# Side-chain recognition in a minibinder against a lipocalin-like protein

The target is a lipocalin-like domain-containing protein from Cyclobacteriaceae: MKFNYNPLYFACLLLLASLFSCKDDDDPKPEPPKEKTKTELLTQNWNLIKLTANGSDQPTDGYTIRFTASNSYTARGALLSVQETGTWAFNSSESEVLLNGGPDKFLINTLTASKMILTINQTNYKAGAVELKLEFEM

The starting design is a 67-residue helical minibinder: SEDAELEAELGRRFGERELQILIRLALHRIREVERRGERRRARRLRRALRRARTAEEIFAVLQEAQQ

Predicted structure:
């Protein structure tokens, strides 16, 4: 039977080819890790697509922020009143981004390859609080 | 400038950094009101911001400025 004979020989040939590909110096390179670190996820160009204050929608005004792997950032727009350029760092648990050594802290709610959601708590012990929530896309 | 003085006054009232982003966001919106030619409204909003005693009152100014 031709079809049974042909598939068997084809499969054997494929197996032989993979054996010939095994060389010490030319062995397959390790595949890159599939999951990015938080630093790799953060260090992109982010466009603000939604801003809320206590759940009330606010204009985004085309605000953007770019983080670099060298711990620098560049922002466009005065909307959030941060310096246009400066430094960034995570806290020890990587749950917050600190700008310029603090005290400006951005709580990380979501960080993926395409979405970043940050929270900024504006609080005073005598005067109450307002939560700012920032949704970014790359 | 007037906005720098207002920001400093609010910083003395609330702490220099505790409500800083909220105050600056409100001022940013008021400046947009002013740039649209609504100068009287912008002045009223700045006065309301100066009188604010709570974060919620600052937030109310922010919401009014965006309308």
């Amino acid at each position: 039977m031709k079809f049974n004979y042909n598939p068997l020989y084809f499969a054997c040939l494929l197996l032989l080819a993979s054996l010939f590909s095994c060389k010490d110096d030319d062995d397959p390179k390790p595949e890159p890790p599939k999951e990015k670190t938080k630093t790799e996820l953060l260090t992109q160009n982010w466009n603000l697509i939604k801003l809320t204050a206590n759940g009330s929608d606010q204009p985004t005004d085309g605000y953007t922020i770019r983080f670099t792997a060298s711990n620098s950032y560049t922002a466009r727009g005065a909307l959030l009143s941060v310096q246009e350029t400066g430094t960034w760092a995570f806290n020890s648990s990587e749950s917050e981004v600190l700008l310029n050594g603090g005290p400006d802290k951005f709580l990380i709610n979501t960080l993926t390859a395409s979405k970043m959601i940050l929270t900024i708590n504006q609080t005073n012990y005598k005067a109450g609080a307002v939560e700012l929530k920032l949704e970014f896309e790359m | 400038s007037e906005d720098a003085e207002l920001e400093a006054e609010l910083g003395r009232r609330f702490g220099e950094r505790e409500l800083q982003i909220l105050i600056r966001l409100a001022l940013h919106r008021i400046r947009e009101v002013e740039r649209r030619g609504e100068r009287r409204r912008a002045r009223r909003l700045r006065r309301a911001l100066r009188r604010a005693r709570t974060a919620e009152e600052i937030f109310a100014v922010l919401q009014e400025a965006q309308q």

The site spans strands and loops of the target. Its strands supply the nonpolar Leu51, Ala53, Ile120 and Leu132, while its loops mix Leu79, Leu80, Val82 and Val130 with the polar Asp57, Gln58, Ser81, Asp104 and Gln122. The binder meets this surface mainly through helices 2 and 4. All structures and outcomes here come from prediction rather than measurement, and real binding may differ.

Each variant is compared with the incumbent, the best design so far. Residues belong to the binder unless assigned to the target.

Variant 1. For Gln66Trp, predicted affinity is sharply down. Gln66, in helix 4, hydrogen bonds to target Gln58 and the backbone of target Asp57. Tryptophan gives up both bonds and rests against target Pro59, and Arg24 loses its bond to target Ser81. A slim amide that both donates and accepts hydrogen bonds probably suits this polar loop better than a bulky indole.

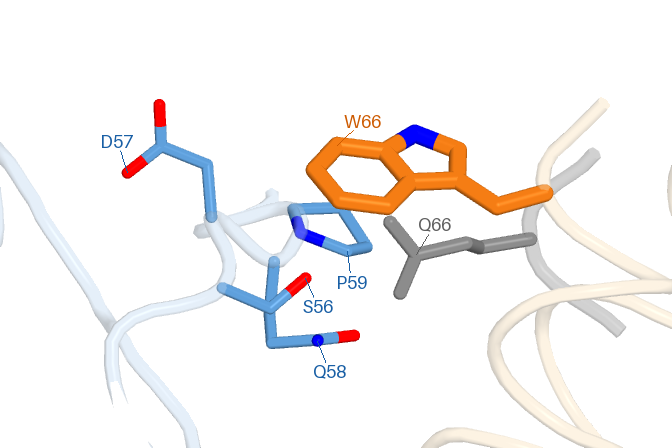
Gln66Trp beside target Asp57, Gln58 and Pro59, with the old side chain gray, the new one orange and target residues blue. In every panel, a dashed line is a polar contact in that particular model; a bond that most other predictions lack is treated as absent in the text.

Variant 2. Binding after Phe14Tyr + Leu19Asp + Arg24Lys is predicted to be about the same. The pose shifts, and position 14 in helix 1 leaves target Asn124 and Ala127. In helix 2, Asp19 trades leucine's packing for a hydrogen bond to target Gln122. Lys24 lies against target Ala78, Leu79 and Ser81 without arginine's bond to the Ser81 backbone. Gains and losses may cancel, and the starting design remains the incumbent.

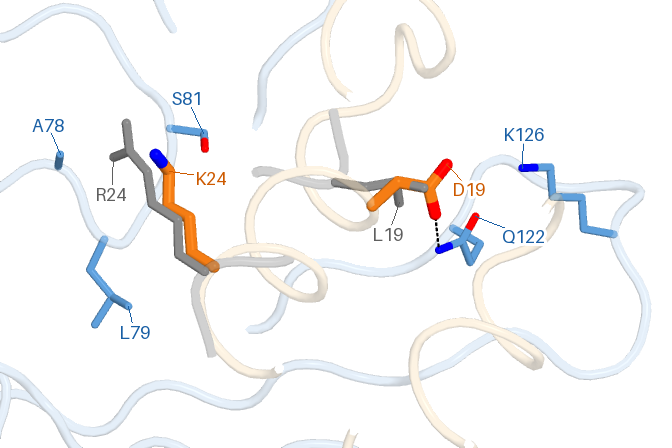
Arg24Lys and Leu19Asp with target Ala78, Leu79, Ser81 and Gln122, the old binder superposed on the new pose.

Variant 3. Our model suggests that Phe14Ser + Leu25Arg + Arg29Leu greatly hinders recognition of the target. In the incumbent's helix 2, Leu25 touches target Leu51 and Leu79, and Arg29 forms a salt bridge with target Asp61. The variant cannot be placed reliably. Putting a charge among leucines is a plausible cause, but removing the salt bridge or the Phe14 ring may contribute.

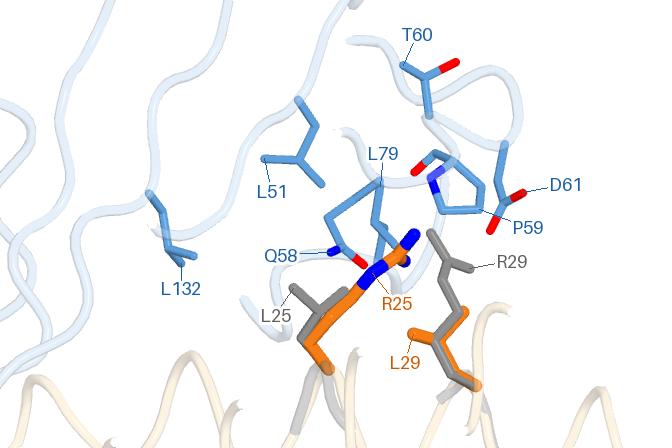
Leu25Arg and Arg29Leu, overlaid on the earlier pose, with target Leu51, Asp61 and Leu79.

Variant 4. With Ile21Gln + Arg53Val + Gln63His, modelled binding weakens greatly. Ile21, in helix 2, sits among target Leu80, Ile120, Gln122 and Leu132, whereas loop residue Arg53 and helix 4 residue Gln63 only graze the target. No dependable complex emerges. A polar amide in the largely nonpolar seat of Ile21 is the likeliest difficulty, although this variant does not isolate it.

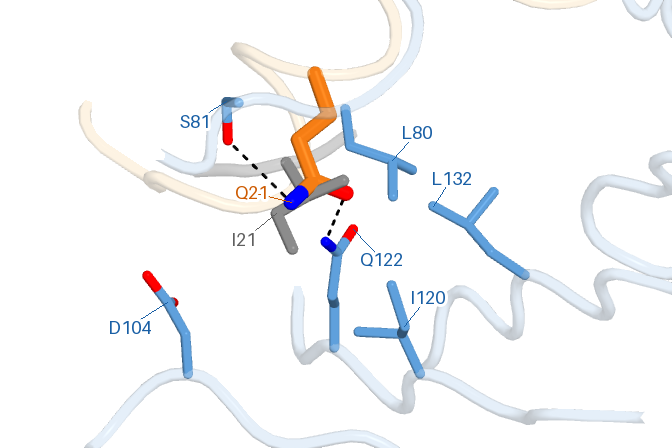
Ile21Gln with target Leu80, Ile120, Gln122 and Leu132.

Variant 5. Ala55Ser, when placed in the incumbent, shifts predicted binding favorably. Ala55, in helix 4, touches target Ala129 and shares a backbone hydrogen bond with target Ala127. Serine bonds instead to the backbone of target Gly128. Elsewhere, Arg17, Leu25 and Arg29 gain contacts with target Asp104, Gln58 and Asp57 respectively, while Phe14 loses its hold. A small polar side chain may suit the loop's exposed backbone and let the helices settle differently. Ser55 is carried forward.

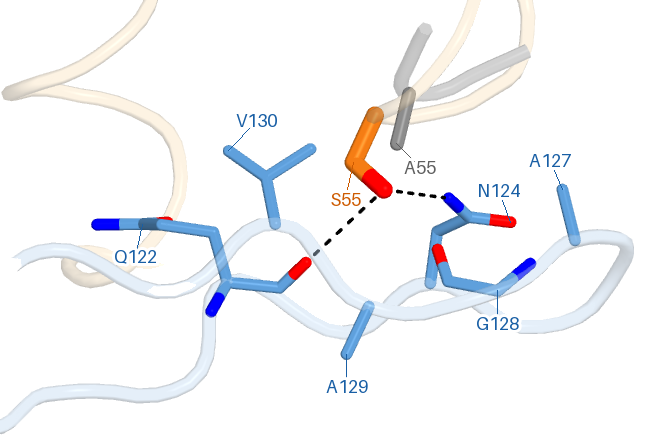
Ala55Ser with target Ala127, Gly128 and Ala129.

Variant 6. For Arg24Tyr, computed affinity is down. Tyrosine lies against target Ala78 and Leu79 and hydrogen bonds to target Asp61, but arginine's bond to the backbone of target Ser81 is gone. The new contacts apparently do not make up for losing a flexible, positively charged donor.

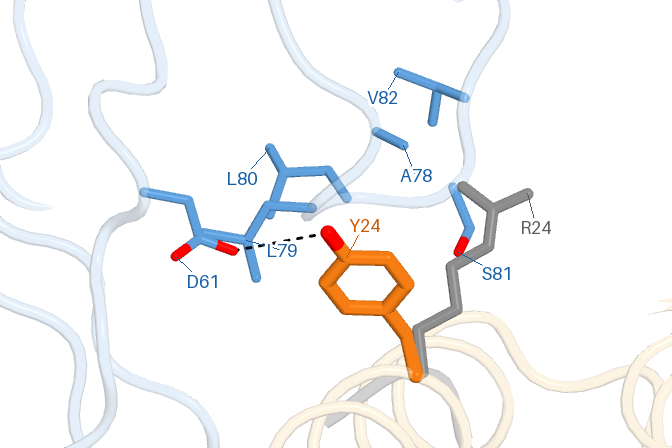
Arg24Tyr with target Asp61, Ala78, Leu79 and Ser81.

Variant 7. Binding after Leu25Ala is expected to be much weaker. Leucine spans target Leu51, Gln58 and Leu79, of which alanine reaches only Gln58. Arg24 and Ser55 also lose their bonds to the target backbone. Cutting the side chain to a methyl group probably leaves a hydrophobic gap beneath helix 2.

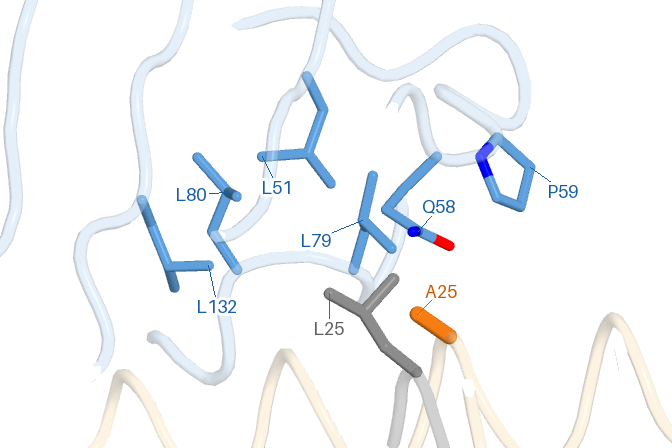
Leu25Ala with target Leu51, Gln58 and Leu79.

Variant 8. Our model suggests that Leu25Val hinders recognition of the target. Like alanine, valine retains target Gln58 and misses both target leucines, though the penalty is smaller. Its extra bulk may fill part of the space, but this position seems to require leucine's reach as well as its nonpolar character.

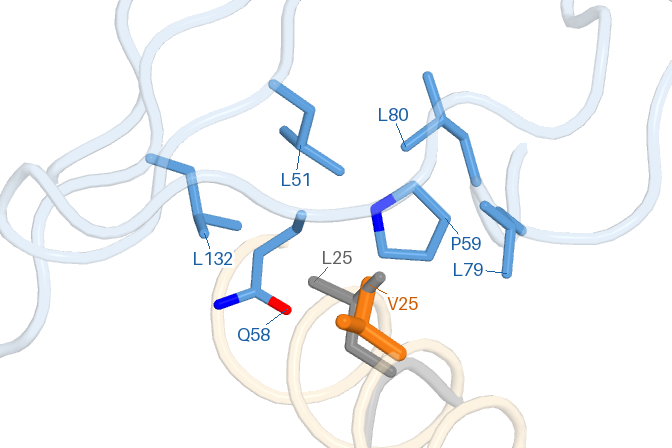
Leu25Val with target Leu51, Gln58 and Leu79.

Variant 9. With Arg24Glu, predicted binding weakens severely. Glutamate still touches target Ser81 but makes no hydrogen bond to its backbone, and Arg29 loses its bond to target Asp57. A carboxylate cannot donate to backbone carbonyls as a guanidinium group can, which likely contributes to the cost.

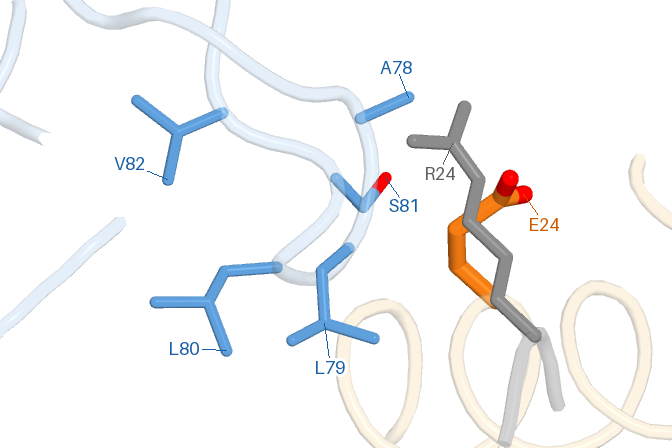
Arg24Glu with the target loop from Ala78 to Val82.

Variant 10. Leu22Val, when placed in the incumbent, shifts modelled binding very unfavorably. Leu22, in helix 2, rests on target Val130, while the shorter valine only brushes target Val130 and Leu132. The bonds from Arg24 and Ser55 to the target backbone also disappear. Lost reach is a likely cause, perhaps compounded by valine's lower helix propensity.

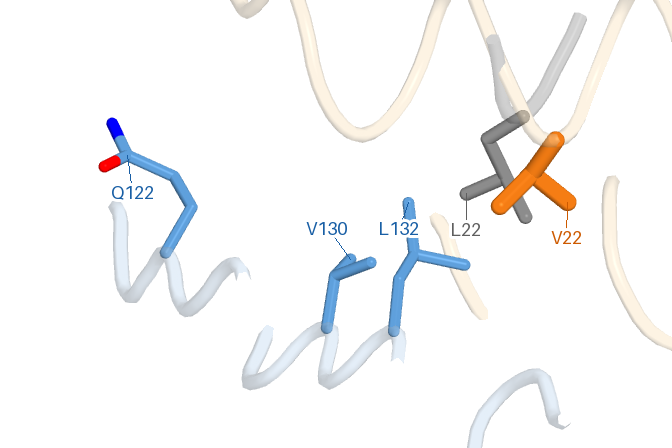
Leu22Val with target Gln122, Val130 and Leu132.

Variant 11. For Ile21Lys, predicted affinity falls steeply. Ile21 contacts target Leu132 in the incumbent, and the lysine variant has no trustworthy bound arrangement. This single replacement supports the suspicion raised by variant 4: the position seems to need a hydrocarbon side chain, since burying a charged or polar group strips it of water.

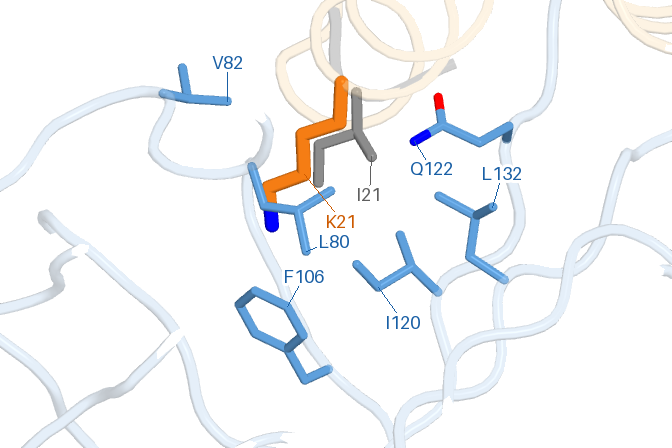
Ile21Lys, overlaid on the earlier pose, with target Leu80, Ile120 and Leu132.

Variant 12. Binding after Glu18Gln is predicted to be stronger. Glu18, in helix 2, simply leans on target Gln122. Gln18 lies against target Asp104 and Ile120, hydrogen bonds to the backbone of target Lys105, and bonds through its own backbone to target Gln122. Ile21 also gains target Leu80 and Val82. The amide preserves glutamate's shape while adding a donor, and probably avoids repulsion from target Asp104. Gln18 is carried forward.

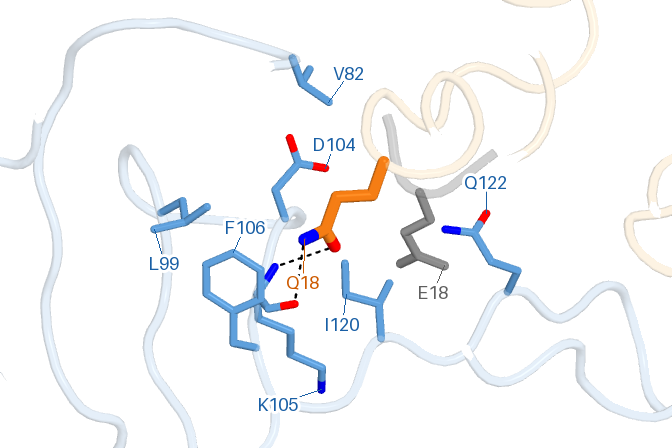
Glu18Gln with target Asp104, Lys105, Ile120 and Gln122.

Variant 13. Our model suggests that Leu62Met hinders recognition of the target. Both side chains meet target Gln58 from helix 4, so the local contacts do not explain the result. Farther away, Arg17 loses its bond to target Gln83, and Gln18 exchanges target Asp104 and Lys105 for Leu132, suggesting an indirect effect.

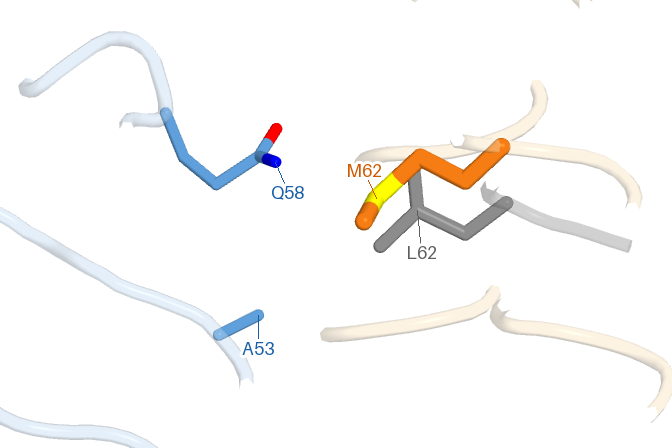
Leu62Met with target Ala53 and Gln58.

Variant 14. With Gln18Leu + Leu22Phe + Ser55Arg, expected binding weakens greatly. The variant's placement is too uncertain to give contacts. Leucine lacks the amide for bonding to target Lys105, phenylalanine may crowd target Val130, and arginine is far larger than the serine now nestled against target Gln122 and Val130. Any of these could contribute.

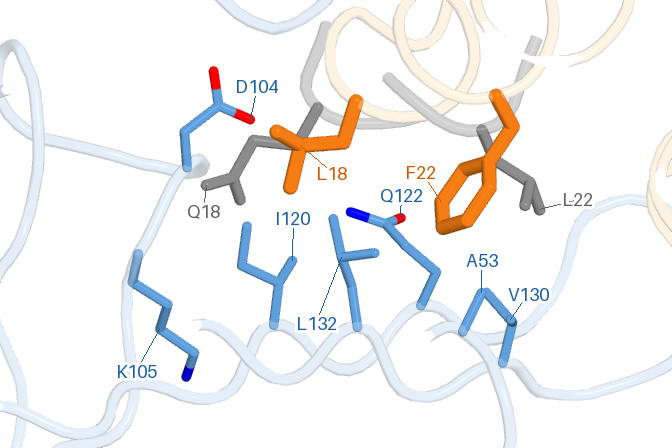
Gln18Leu and Leu22Phe with target Asp104, Lys105, Ile120 and Val130.

Variant 15. Gln20Ile + Arg29Thr + Glu56His, when placed in the incumbent, shifts predicted binding favorably. In helix 2, Ile20 settles against target Val82, which glutamine only skims, while Thr29 gives up arginine's bond to target Asp57 and finds no lasting partner. In helix 4, His56 still touches target Gly128 but loses glutamate's backbone bond there and its contact with target Ala127. Better nonpolar packing may outweigh the lost bonds, though no replacement can be credited alone. All three are carried forward.

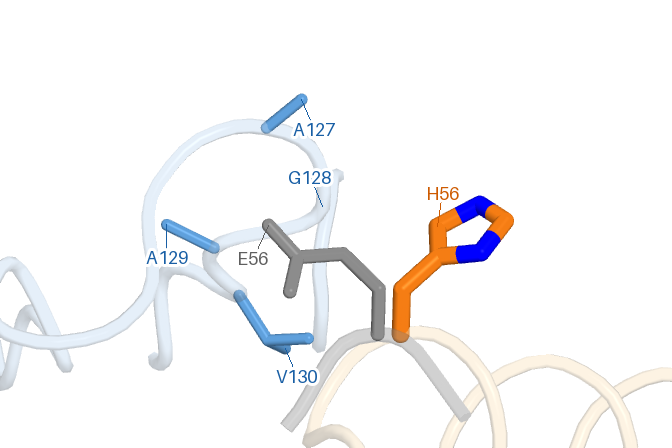
Glu56His with target Ala127, Gly128 and Ala129.

Variant 16. For Arg24Phe, computed affinity is far lower. Arg24 now hydrogen bonds to the backbones of target Ala78 and Ser81. The binder adopts a different pose with phenylalanine, whose ring lies against target Pro59, Thr60, Asp61, Leu79 and Leu80. As with tyrosine, aromatic packing seems a poor substitute for a charged donor.

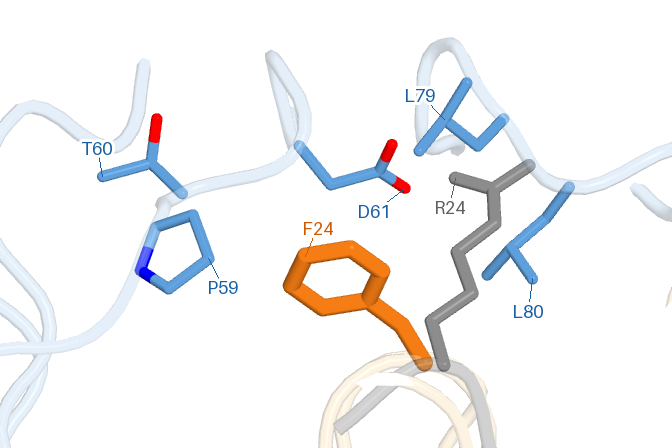
Arg24Phe with target Pro59, Asp61, Leu79 and Leu80, the old binder superposed on the new pose.

Variant 17. Binding after Glu16Tyr + Leu22Ser + Gln66His is predicted to be much weaker. No reliable pose results. Loop residue Glu16 is peripheral in the incumbent, but Leu22 covers target Val130 and Gln66 bonds to target Ser56, Asp57 and Gln58. Variants 1 and 10 make the latter two positions the likelier sources of the loss, without separating them.

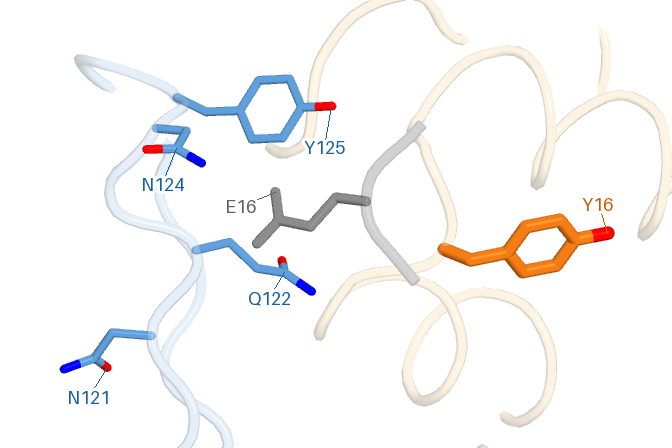
Glu16Tyr, overlaid on the earlier pose, with target Asn121, Gln122 and Asn124.

Variant 18. Our model suggests that Arg24Gln strongly hinders recognition of the target. Glutamine touches target Leu80 but makes neither of arginine's backbone bonds. Arg17 also trades target Val82 and Gln83 for a salt bridge with target Glu84. Because glutamine can donate hydrogen bonds, its result suggests that length and positive charge matter too.

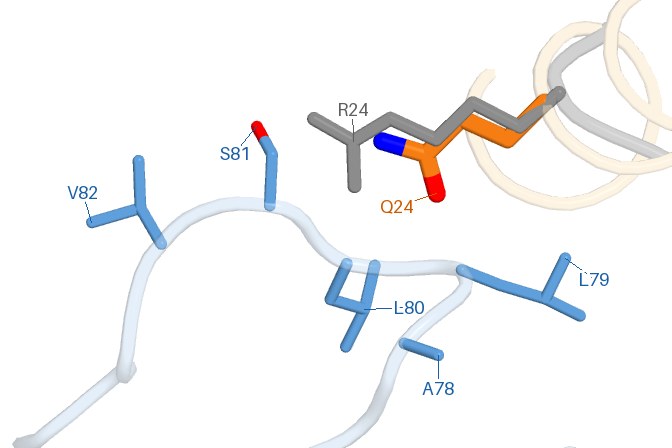
Arg24Gln with target Ala78, Leu79, Leu80 and Ser81.

The best design overall is variant 15, which carries Glu18Gln + Gln20Ile + Arg29Thr + Ala55Ser + Glu56His and ranks far above the start in predicted binding: SEDAELEAELGRRFGERQLIILIRLALHTIREVERRGERRRARRLRRALRRARTSHEIFAVLQEAQQ

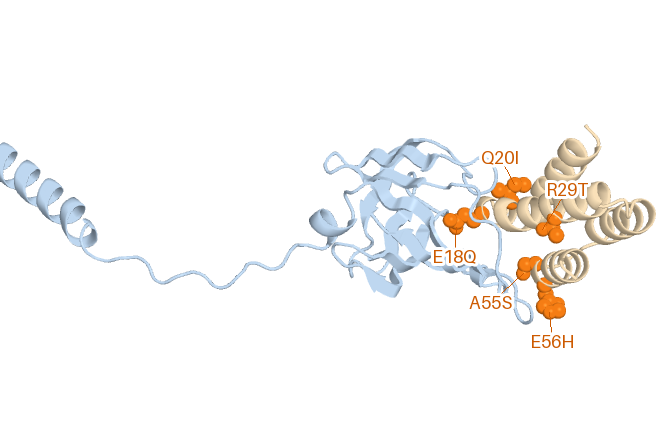
The final complex, with the target pale blue, the binder pale orange and side chains that differ from the start as orange spheres.

The predictions favor a nonpolar center on helix 2. In the confidently modelled final interface, Ile21 meets target Leu80, Val82 and Leu132, Leu22 meets target Val130, and Leu25 reaches target Leu51. Ile20, favored as part of a group, extends this surface to target Val82. Helix 4 adds Leu62, preferred to methionine against target Gln58, and Phe59, which contacts target Ala53 and Val130 but is never varied.

Around that center, the predictions favor side chains that hydrogen bond to the target backbone: a long, cationic Arg24 at target Ala78 and Ser81, a neutral Gln18 at target Lys105, and Gln66 at target Asp57. Serine is preferred to alanine at position 55, although it has no steady contact in the final complex. The changes to avoid are shorter side chains at 22 and 25, polar or charged ones at 21, an acid at 18, a bulky ring at 66, and aromatic, acidic or amide replacements for Arg24.